# Substitutions in a minibinder directed at the phosphocarrier protein HPr

The target was HPr from an unclassified member of the Acidobacteriota: MIMREREVVIGHRLGLHARAAAKLVELSSKFQASIVLFRADPTNPVEADARSILSILLLSAGYGSKVGVRASGVDEEQAVESICEYLAG

The starting design was a helical minibinder of 75 residues: SEELALMVTLEAAKYYERKGRKVSSEEAREFIEYLARELGASESERRDVREIVLEFRGMSDENQRRLLRILEEQL

Co-folded model of the target and the binder:
């Protein structure tokens, strides 16, 4: 496999709000892999670069919403696991 | 900290909106540096602010308005 992907339910009571998003960017920057978050919307899918706090805020992922995490790189498995653990709260 | 960078980003976004025109790269940089100094940002925070504000300026008007709404509610 040349990438890793997993879905997670957001466990932060305020969702991916400013503080949570900032922490996510900080965590994401520790990995070599490129990391993308996404929400499936049949009419308007939304993706966010996990290193962009603005993109993460625009994702508008609330508490209890399902978010996908996709990573590609040498540490893609570690990245997906760590990001999903963080997002689950 | 991350919160300081977001606060500077919010103020920069408000500044662009109030101008009602496209802000030059030089004008934006000067305003960002002014805000960073007023809020006591570290060197790494100032670098983060510059990158965030540049990204914001490249976004659509719709996304800029959405972000302003989000940040005003949270900060």
């Amino acid at each position: 496999m040349i990438m890793r992907e997993r879905e997670v339910v957001i466990g932060h009571r305020l969702g991916l709000h400013a503080r949570a998003a900032a922490k996510l960017v900080e965590l994401s920057s520790k990995f070599q892999a490129s990391i993308v978050l996404f929400r499936a919307d049949p009419t308007n899918p939304v993706e966010a670069d996990a290193r962009s706090i603005l993109s993460i805020l625009l994702l508008s992922a609330g508490y209890g919403s399902k978010v996908g995490v996709r990573a590609s790189g040498v540490d893609e498995e570690q990245a997906v696991e760590s990001i999903c653990e963080y997002l689950a709260g | 900290s991350e919160e300081l960078a977001l606060m500077v980003t919010l103020e920069a976004a408000k500044y662009y909106e109030r101008k009602g025109r496209k802000v030059s790269s030089e004008e934006a940089r000067e305003f960002i540096e002014y805000l960073a100094r007023e809020l006591g940002a570290s060197e790494s925070e100032r670098r983060d602010v510059r990158e965030i504000v540049l990204e914001f300026r490249g976004m659509s008007d719709e996304n800029q308005r959405r972000l302003l709404r989000i940040l005003e509610e949270q900060l």

The site on HPr had two parts. One ran from His17 to Glu26 and mixed small nonpolar residues (Ala18, Ala22, Val25) with charged ones (Arg19, Lys23, Glu26). The other was a hydrophobic patch of Ile53, Leu54, Leu57 and Leu58, flanked by the loop residues Ser52 and Ser60. The binder engaged the site mainly through helices 1, 3 and 4.

All structures and binding effects described here were computed, not measured. Each trial altered the best binder so far, termed the baseline, and its substitutions were carried forward only if predicted binding improved.

## 1. Glu2Ile and Thr9Glu

Judged against the baseline, the variant with Glu2Ile and Thr9Glu had a looser predicted hold on the target. In helix 1, Glu2 had rested against target Ala22, whereas Ile2 found no lasting partner. Position 9 made no steady contact in either form. The lost packing may have mattered, but the two effects could not be separated.

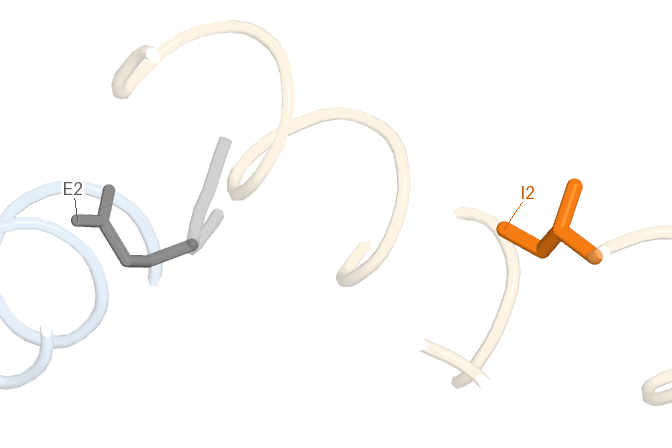
Glu2Ile, with the old binder laid onto the new pose, the old side chain gray and the new one orange; target residues, blue in other close-ups, are too distant to be drawn. Only one of the repeated predictions is pictured each time, with dashes for its possible hydrogen bonds; only those that persist from model to model count as bonds in the text.

## 2. Leu67Ile

With Leu67Ile, predicted binding stayed about where it was. Both side chains reached from helix 4 to target Leu54, Leu57 and Leu58, suggesting that the patch accepted either branching pattern in a hydrophobic residue of this size.

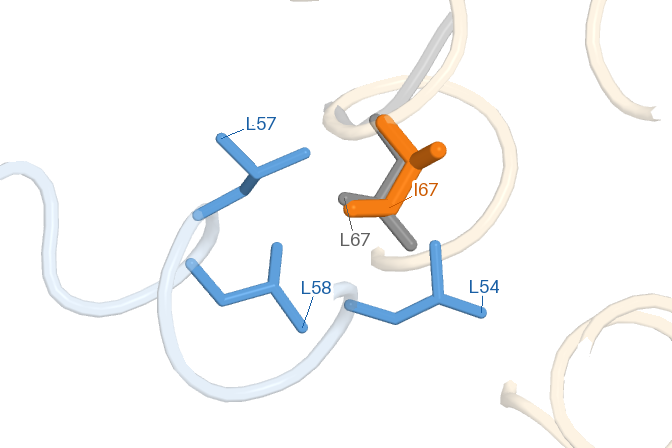
Leu67Ile beside target Leu54, Leu57 and Leu58.

## 3. Leu6His, Leu67Lys and Leu71Ile

The computed affinity of the variant combining Leu6His, Leu67Lys and Leu71Ile sank far below the baseline. All three leucines had touched target Leu57, and Leu6 had also met target Ala18 and Ile53. The variant could not be placed reliably on HPr. Bringing polar or charged groups to a nonpolar surface was a plausible cause, although no substitution could be singled out.

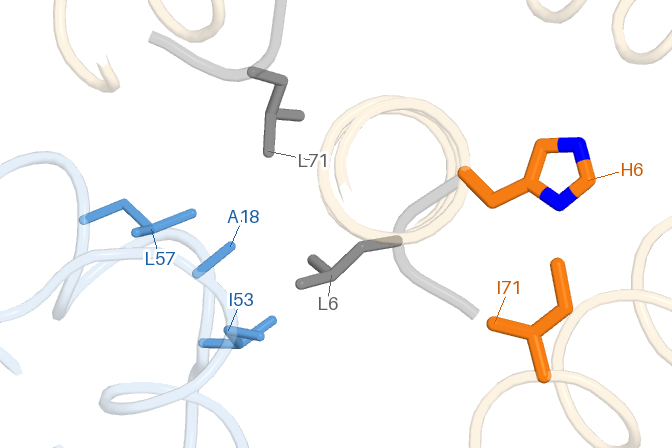
Leu6His and Leu71Ile with target Ala18, Ile53 and Leu57.

## 4. Ala5Arg

The outcome of Ala5Arg was a large gain in predicted binding. Ala5, in helix 1, had made no steady contact. Arginine lay against target Val25 and Ile53 and formed a salt bridge with target Glu26, so it probably profited from both its long aliphatic stem and its positive tip. Nearby, binder Glu2 gained target Lys23, and binder Leu6 exchanged target Ile53 for Arg19 and Ala22. This variant became the baseline.

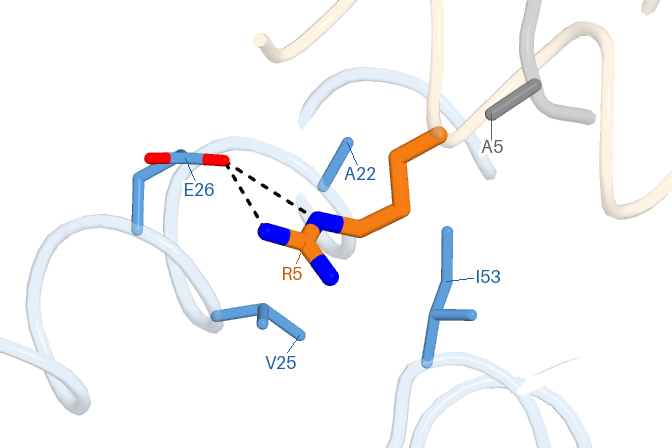
Ala5Arg with target Ala22, Val25, Glu26 and Ile53.

## 5. Glu3Ser and Leu67Ala

With Glu3Ser and Leu67Ala, the modelled grip on HPr was far looser than that of the baseline. Serine gave up the salt bridge from binder Glu3 to target Arg19, while alanine only grazed the patch that Leu67 had covered. Binder Glu2 also came close to the like charge of target Glu26. Either shortened side chain could have accounted for the decline.

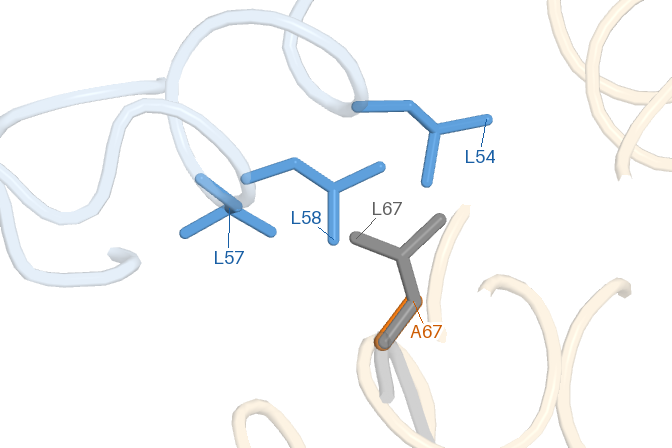
Leu67Ala with target Leu54, Leu57 and Leu58.

## 6. Tyr16Phe, Arg47Ala and Leu67Ile

Predicted binding went up with Tyr16Phe, Arg47Ala and Leu67Ile, and all three entered the baseline. Positions 16 (helix 1) and 47 (helix 3) had no steady target contact before or after, and Ile67 kept the same target leucines as Leu67. Some packing was lost elsewhere, including that of binder Leu71 against target Leu57. The contacts did not explain the gain.

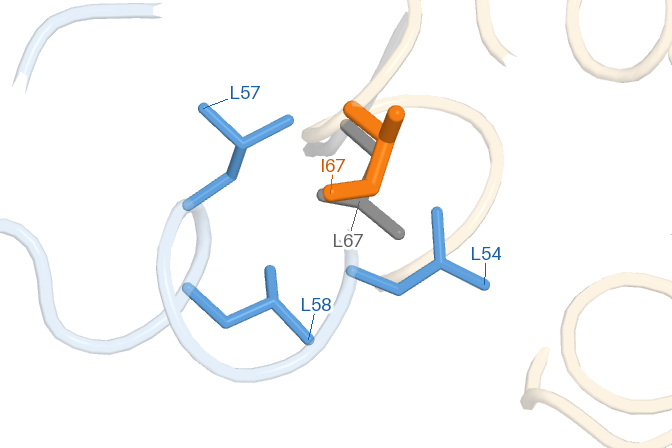
Leu67Ile shown with target Leu54, Leu57 and Leu58.

## 7. Leu75Phe

The expected affinity of the Leu75Phe variant fell far below the baseline. The binder's terminal leucine had only brushed target Arg19, and phenylalanine settled against target Ala18. However, binder Glu2, Arg5 and Leu6 lost their packing with target Lys23, Val25 and Arg19, respectively. The ring may have been accommodated at the expense of the fit of helix 1.

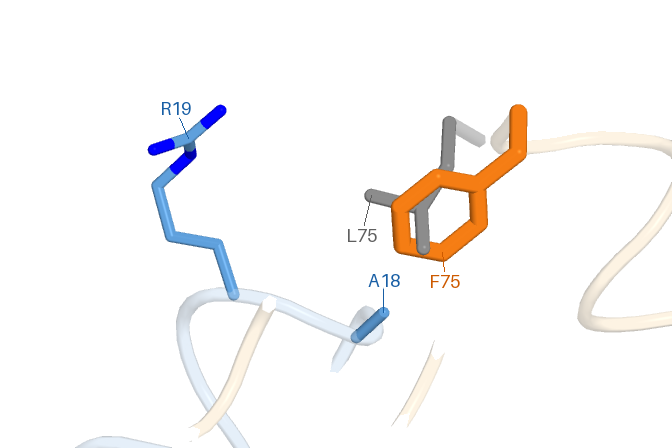
Leu75Phe beside target Ala18 and Arg19.

## 8. Glu2Asp

Glu2Asp resulted in a large loss of predicted binding. Aspartate kept contact with target Ala22, but no longer reached target Lys23 and sat near target Glu26. Binder Arg5 and Leu6 also lost some of their partners. Since the charge was unchanged, the likely problem was its placement, with the shorter side chain holding one carboxylate near another.

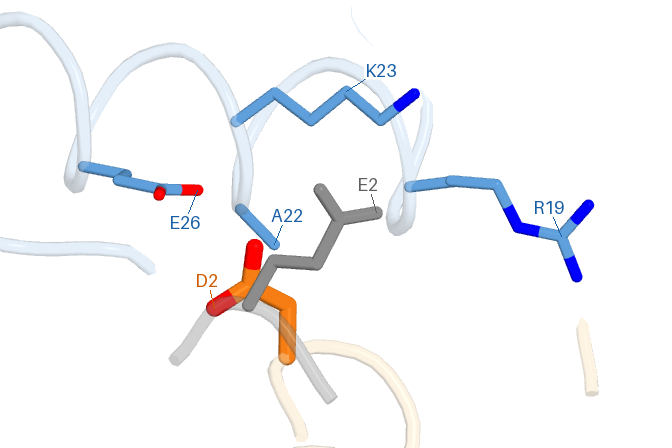
Glu2Asp with target Arg19, Ala22, Lys23 and Glu26.

## 9. Asn63Gln and Leu71Tyr

Relative to the baseline, Asn63Gln with Leu71Tyr gave a much weaker predicted hold. In helix 4, Asn63 had lain against target Leu58, while Leu71 had skimmed target Ala18 and Leu57. Both replacements were larger and might have crowded the interface, but no dependable binding arrangement emerged to confirm this.

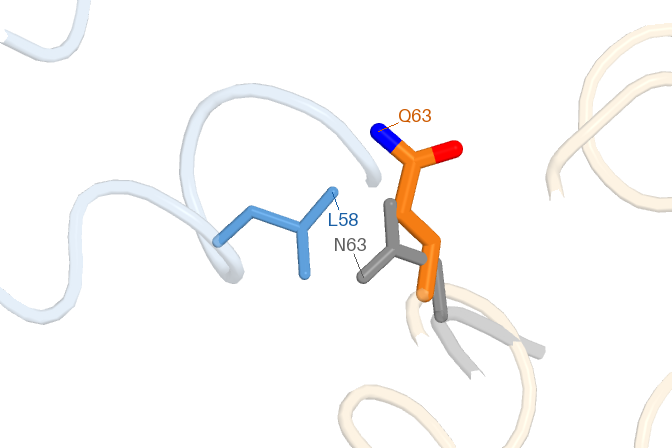
Asn63Gln beside target Leu58.

## 10. Glu2Met, Glu3Tyr and Met59Gly

With Glu2Met, Glu3Tyr and Met59Gly, computed binding went down sharply. The substitutions removed acidic residues that had met target Arg19 and Lys23, along with a loop side chain that had covered target Leu54 and Leu58. Both parts of the site thus stood to lose partners, although the variant's placement was too uncertain to assign new contacts.

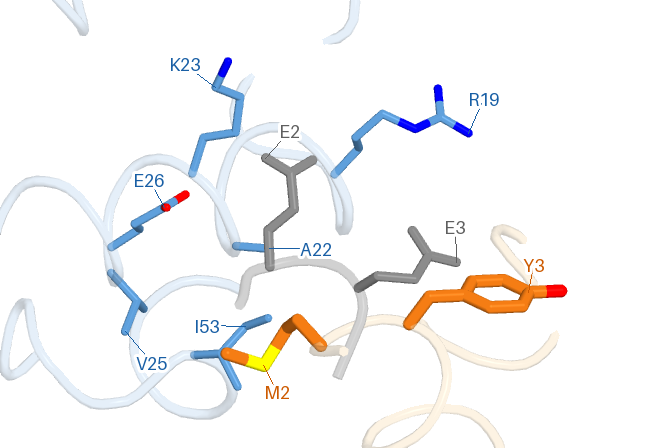
Glu2Met and Glu3Tyr with target Arg19, Ala22, Lys23, Val25, Glu26 and Ile53.

## 11. Glu55Ser

The Glu55Ser variant's affinity was predicted to drop far below the baseline. From helix 3, Glu55 had hydrogen-bonded to target Ser52 and leaned on target Leu54. Serine lost the bond and scarcely reached the leucine. Its hydroxyl can form hydrogen bonds, so insufficient length was a likely cause.

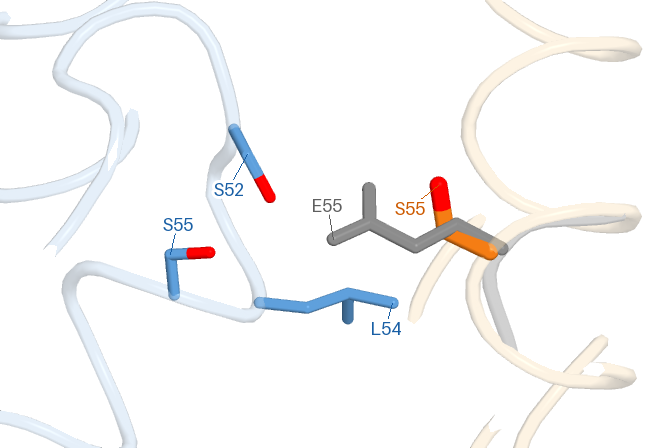
Glu55Ser with target Ser52, Leu54 and Ser55.

## 12. Glu55Trp, Arg66Met and Ile70Thr

The outcome of Glu55Trp, Arg66Met and Ile70Thr was a large loss of modelled binding. Besides the bond from Glu55 to target Ser52, the baseline had a hydrogen bond from Arg66 to the backbone of target Leu58, and packing between Ile70 and target Leu57. Methionine cannot donate such a bond, and threonine offers less nonpolar surface. Without a reliable complex, the share of each substitution remained unknown.

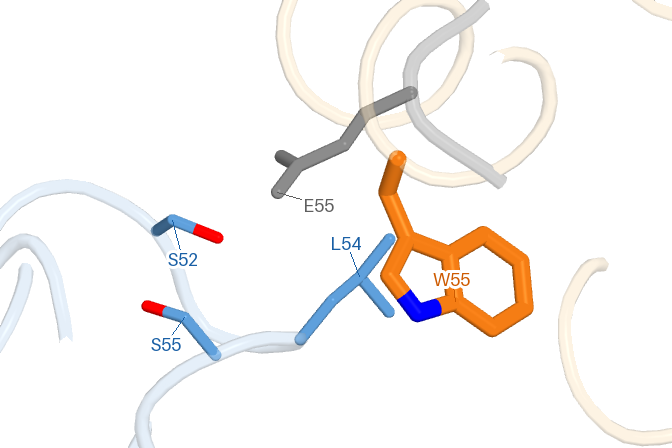
Glu55Trp, with the variant laid onto the earlier design's pose, beside target Ser52, Leu54 and Ser55.

## 13. Arg5Asp

Compared with the baseline, the Arg5Asp variant was predicted to hold HPr far more loosely. The salt bridge to target Glu26 and the packing against target Val25 both vanished, leaving Asp5 without a stable partner, and binder Glu2 and Leu6 lost contacts too. Together with trial 4, this suggested a preference for a long, positive side chain here.

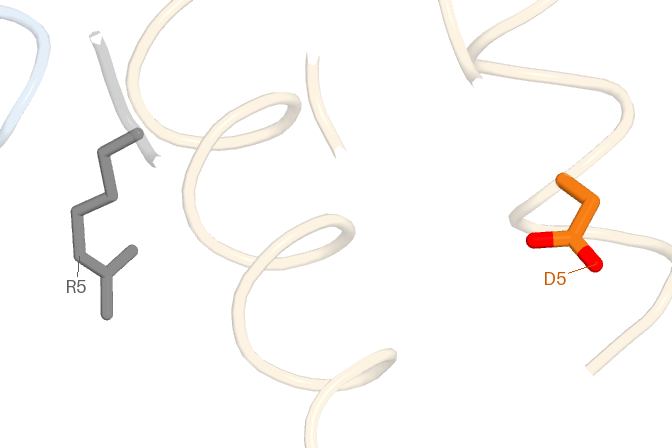
Arg5Asp, with the old binder laid onto the new pose and no target residue near enough to be drawn.

## 14. Glu2Met and Glu3Tyr

Predicted binding fell steeply with Glu2Met and Glu3Tyr. Met2 touched target Ala22 and Ile53 but not Lys23, and Tyr3 offered nothing in place of the salt bridge to target Arg19. The pair was therefore damaging even without the Met59Gly of trial 10, possibly because it removed charge complementarity.

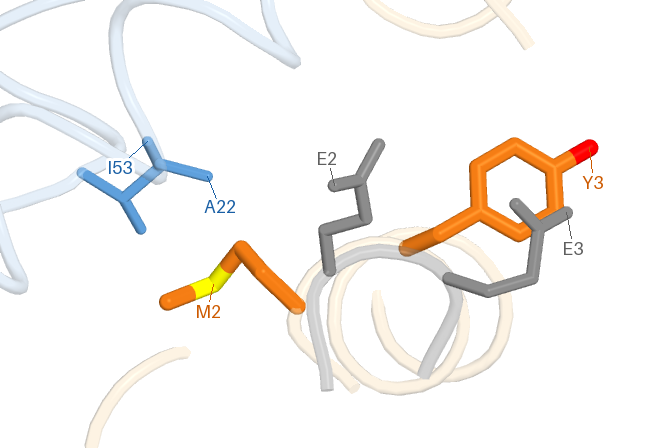
Glu2Met and Glu3Tyr, with the old binder laid onto the new pose, beside target Ala22 and Ile53.

## 15. Asp48Met and Phe56Leu

The computed affinity of the variant with Asp48Met and Phe56Leu rose above the baseline, and both helix 3 substitutions were retained. Position 48 made no steady contact in either form, and Leu56 met target Leu54 as phenylalanine had. Elsewhere, binder Arg5 regained target Ile53, and binder Leu75 settled against target Ala18 and Arg19. The binder may have seated itself better, but neither substitution could be credited alone.

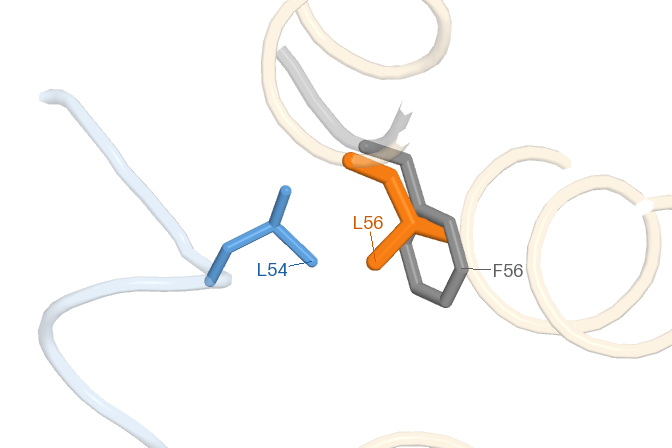
Phe56Leu beside target Leu54.

## 16. Glu2Tyr

Glu2Tyr produced no real change in predicted binding. Tyrosine preserved the contacts with target Ala22 and Lys23 and added target Arg19, while binder Gln74 and Leu75 lost some packing. A negative charge thus appeared dispensable at position 2. Reaching target Lys23, which aspartate and methionine had not done, may have mattered more.

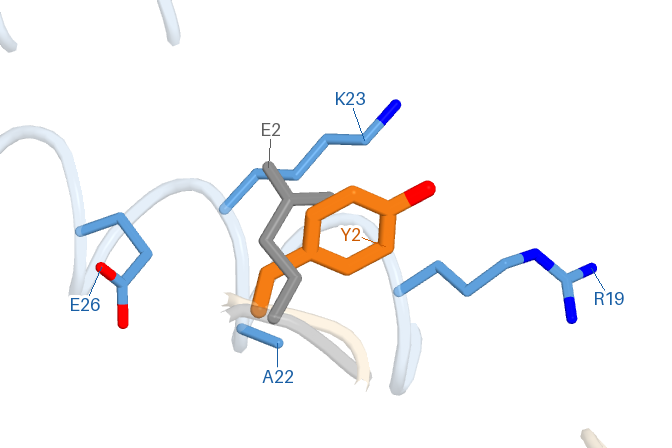
Glu2Tyr with target Arg19, Ala22, Lys23 and Glu26.

## 17. Met7Gln

Against the baseline, the Met7Gln variant's modelled hold was neither firmer nor looser. Neither side chain engaged HPr steadily from this helix 1 position, which was consistent with its tolerance of a more polar residue.

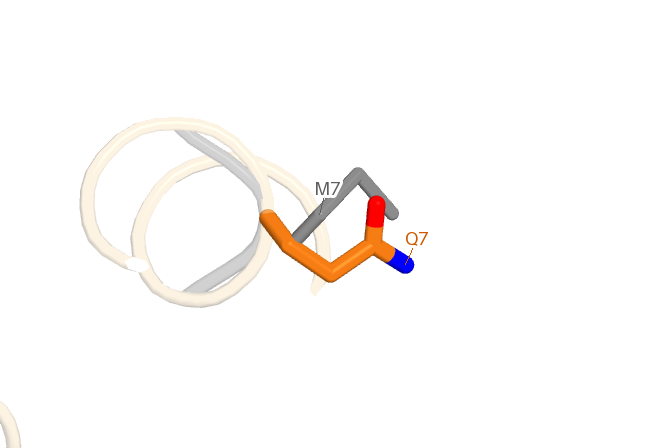
Met7Gln, with no target residue close enough to be drawn.

## 18. Met59Leu

With Met59Leu, expected binding stayed essentially level. Leucine in this binder loop kept contact with target Leu54 but gave up target Leu58. That loss may have mattered little because helix 4 also covered the same target residue.

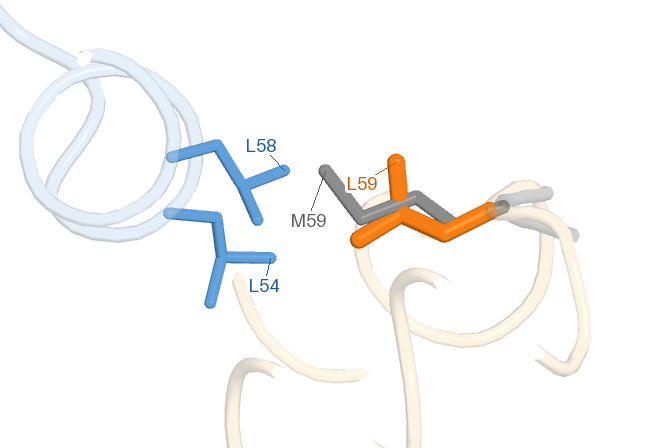
Met59Leu with target Leu54 and Leu58.

## 19. Glu55Thr, Leu71Val and Gln74Phe

The predicted affinity of the variant with Glu55Thr, Leu71Val and Gln74Phe sank far below the baseline. Thr55 still met target Leu54 but lacked the hydrogen bond to target Ser52. Phe74 lay against target His17, Ala18 and Arg19, yet lost glutamine's bond to the Ala18 backbone. Position 71 remained peripheral, and binder Leu75 lost its packing. Nonpolar contact apparently did not compensate for the missing bonds, although the substitutions were not tested separately.

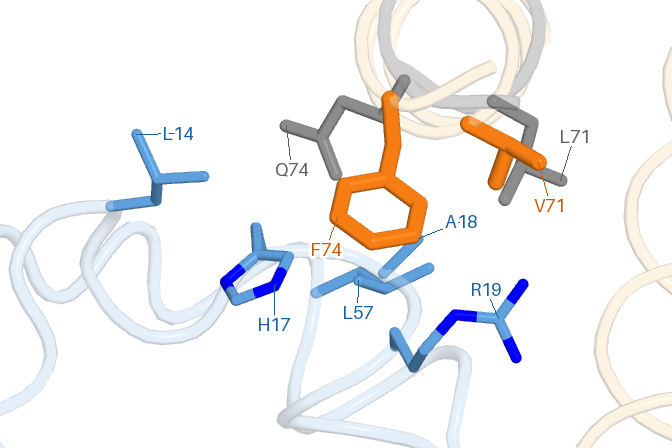
Gln74Phe and Leu71Val with target Leu14, His17, Ala18, Arg19 and Leu57.

## The resulting design and the preferences of HPr

The best design was that of trial 15, which carried Ala5Arg, Tyr16Phe, Arg47Ala, Asp48Met, Phe56Leu and Leu67Ile. It was predicted to bind far better than the starting design, through a confidently modelled interface.

Its sequence was: SEELRLMVTLEAAKYFERKGRKVSSEEAREFIEYLARELGASESERAMVREIVLELRGMSDENQRRILRILEEQL

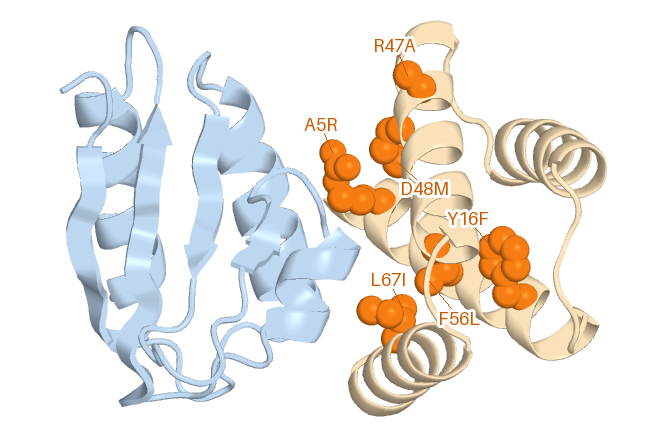
The whole final complex, with the target pale blue, the binder pale orange and the side chains that differ from the start as orange spheres.

Opposite the charged part of the site, the predictions favored arginine at binder position 5, paired with target Glu26 and lying across target Val25 and Ile53. Position 2 accepted glutamate or tyrosine. The predictions also favored keeping binder Glu3 opposite target Arg19, and binder Leu6 against target Ala18 and Ala22, although these two were changed only in combinations.

Over the hydrophobic patch, the preferred design presented medium-sized nonpolar side chains: leucine at 56, methionine at 59 and isoleucine at 67 and 70, with leucine about equally acceptable at 59 and 67. Binder Asn63 helped cover target Leu58. Around the rim, binder Glu55, Arg66 and Gln74 hydrogen-bonded to target Ser52, Ser60 and the Ala18 backbone, respectively, and the evidence was most direct for keeping Glu55.

The predictions disfavored aspartate at binder positions 2 and 5, serine at 55 and phenylalanine at 75. They also disfavored combinations that put a charged or very small residue at 67, or that removed hydrogen-bonding side chains from the rim.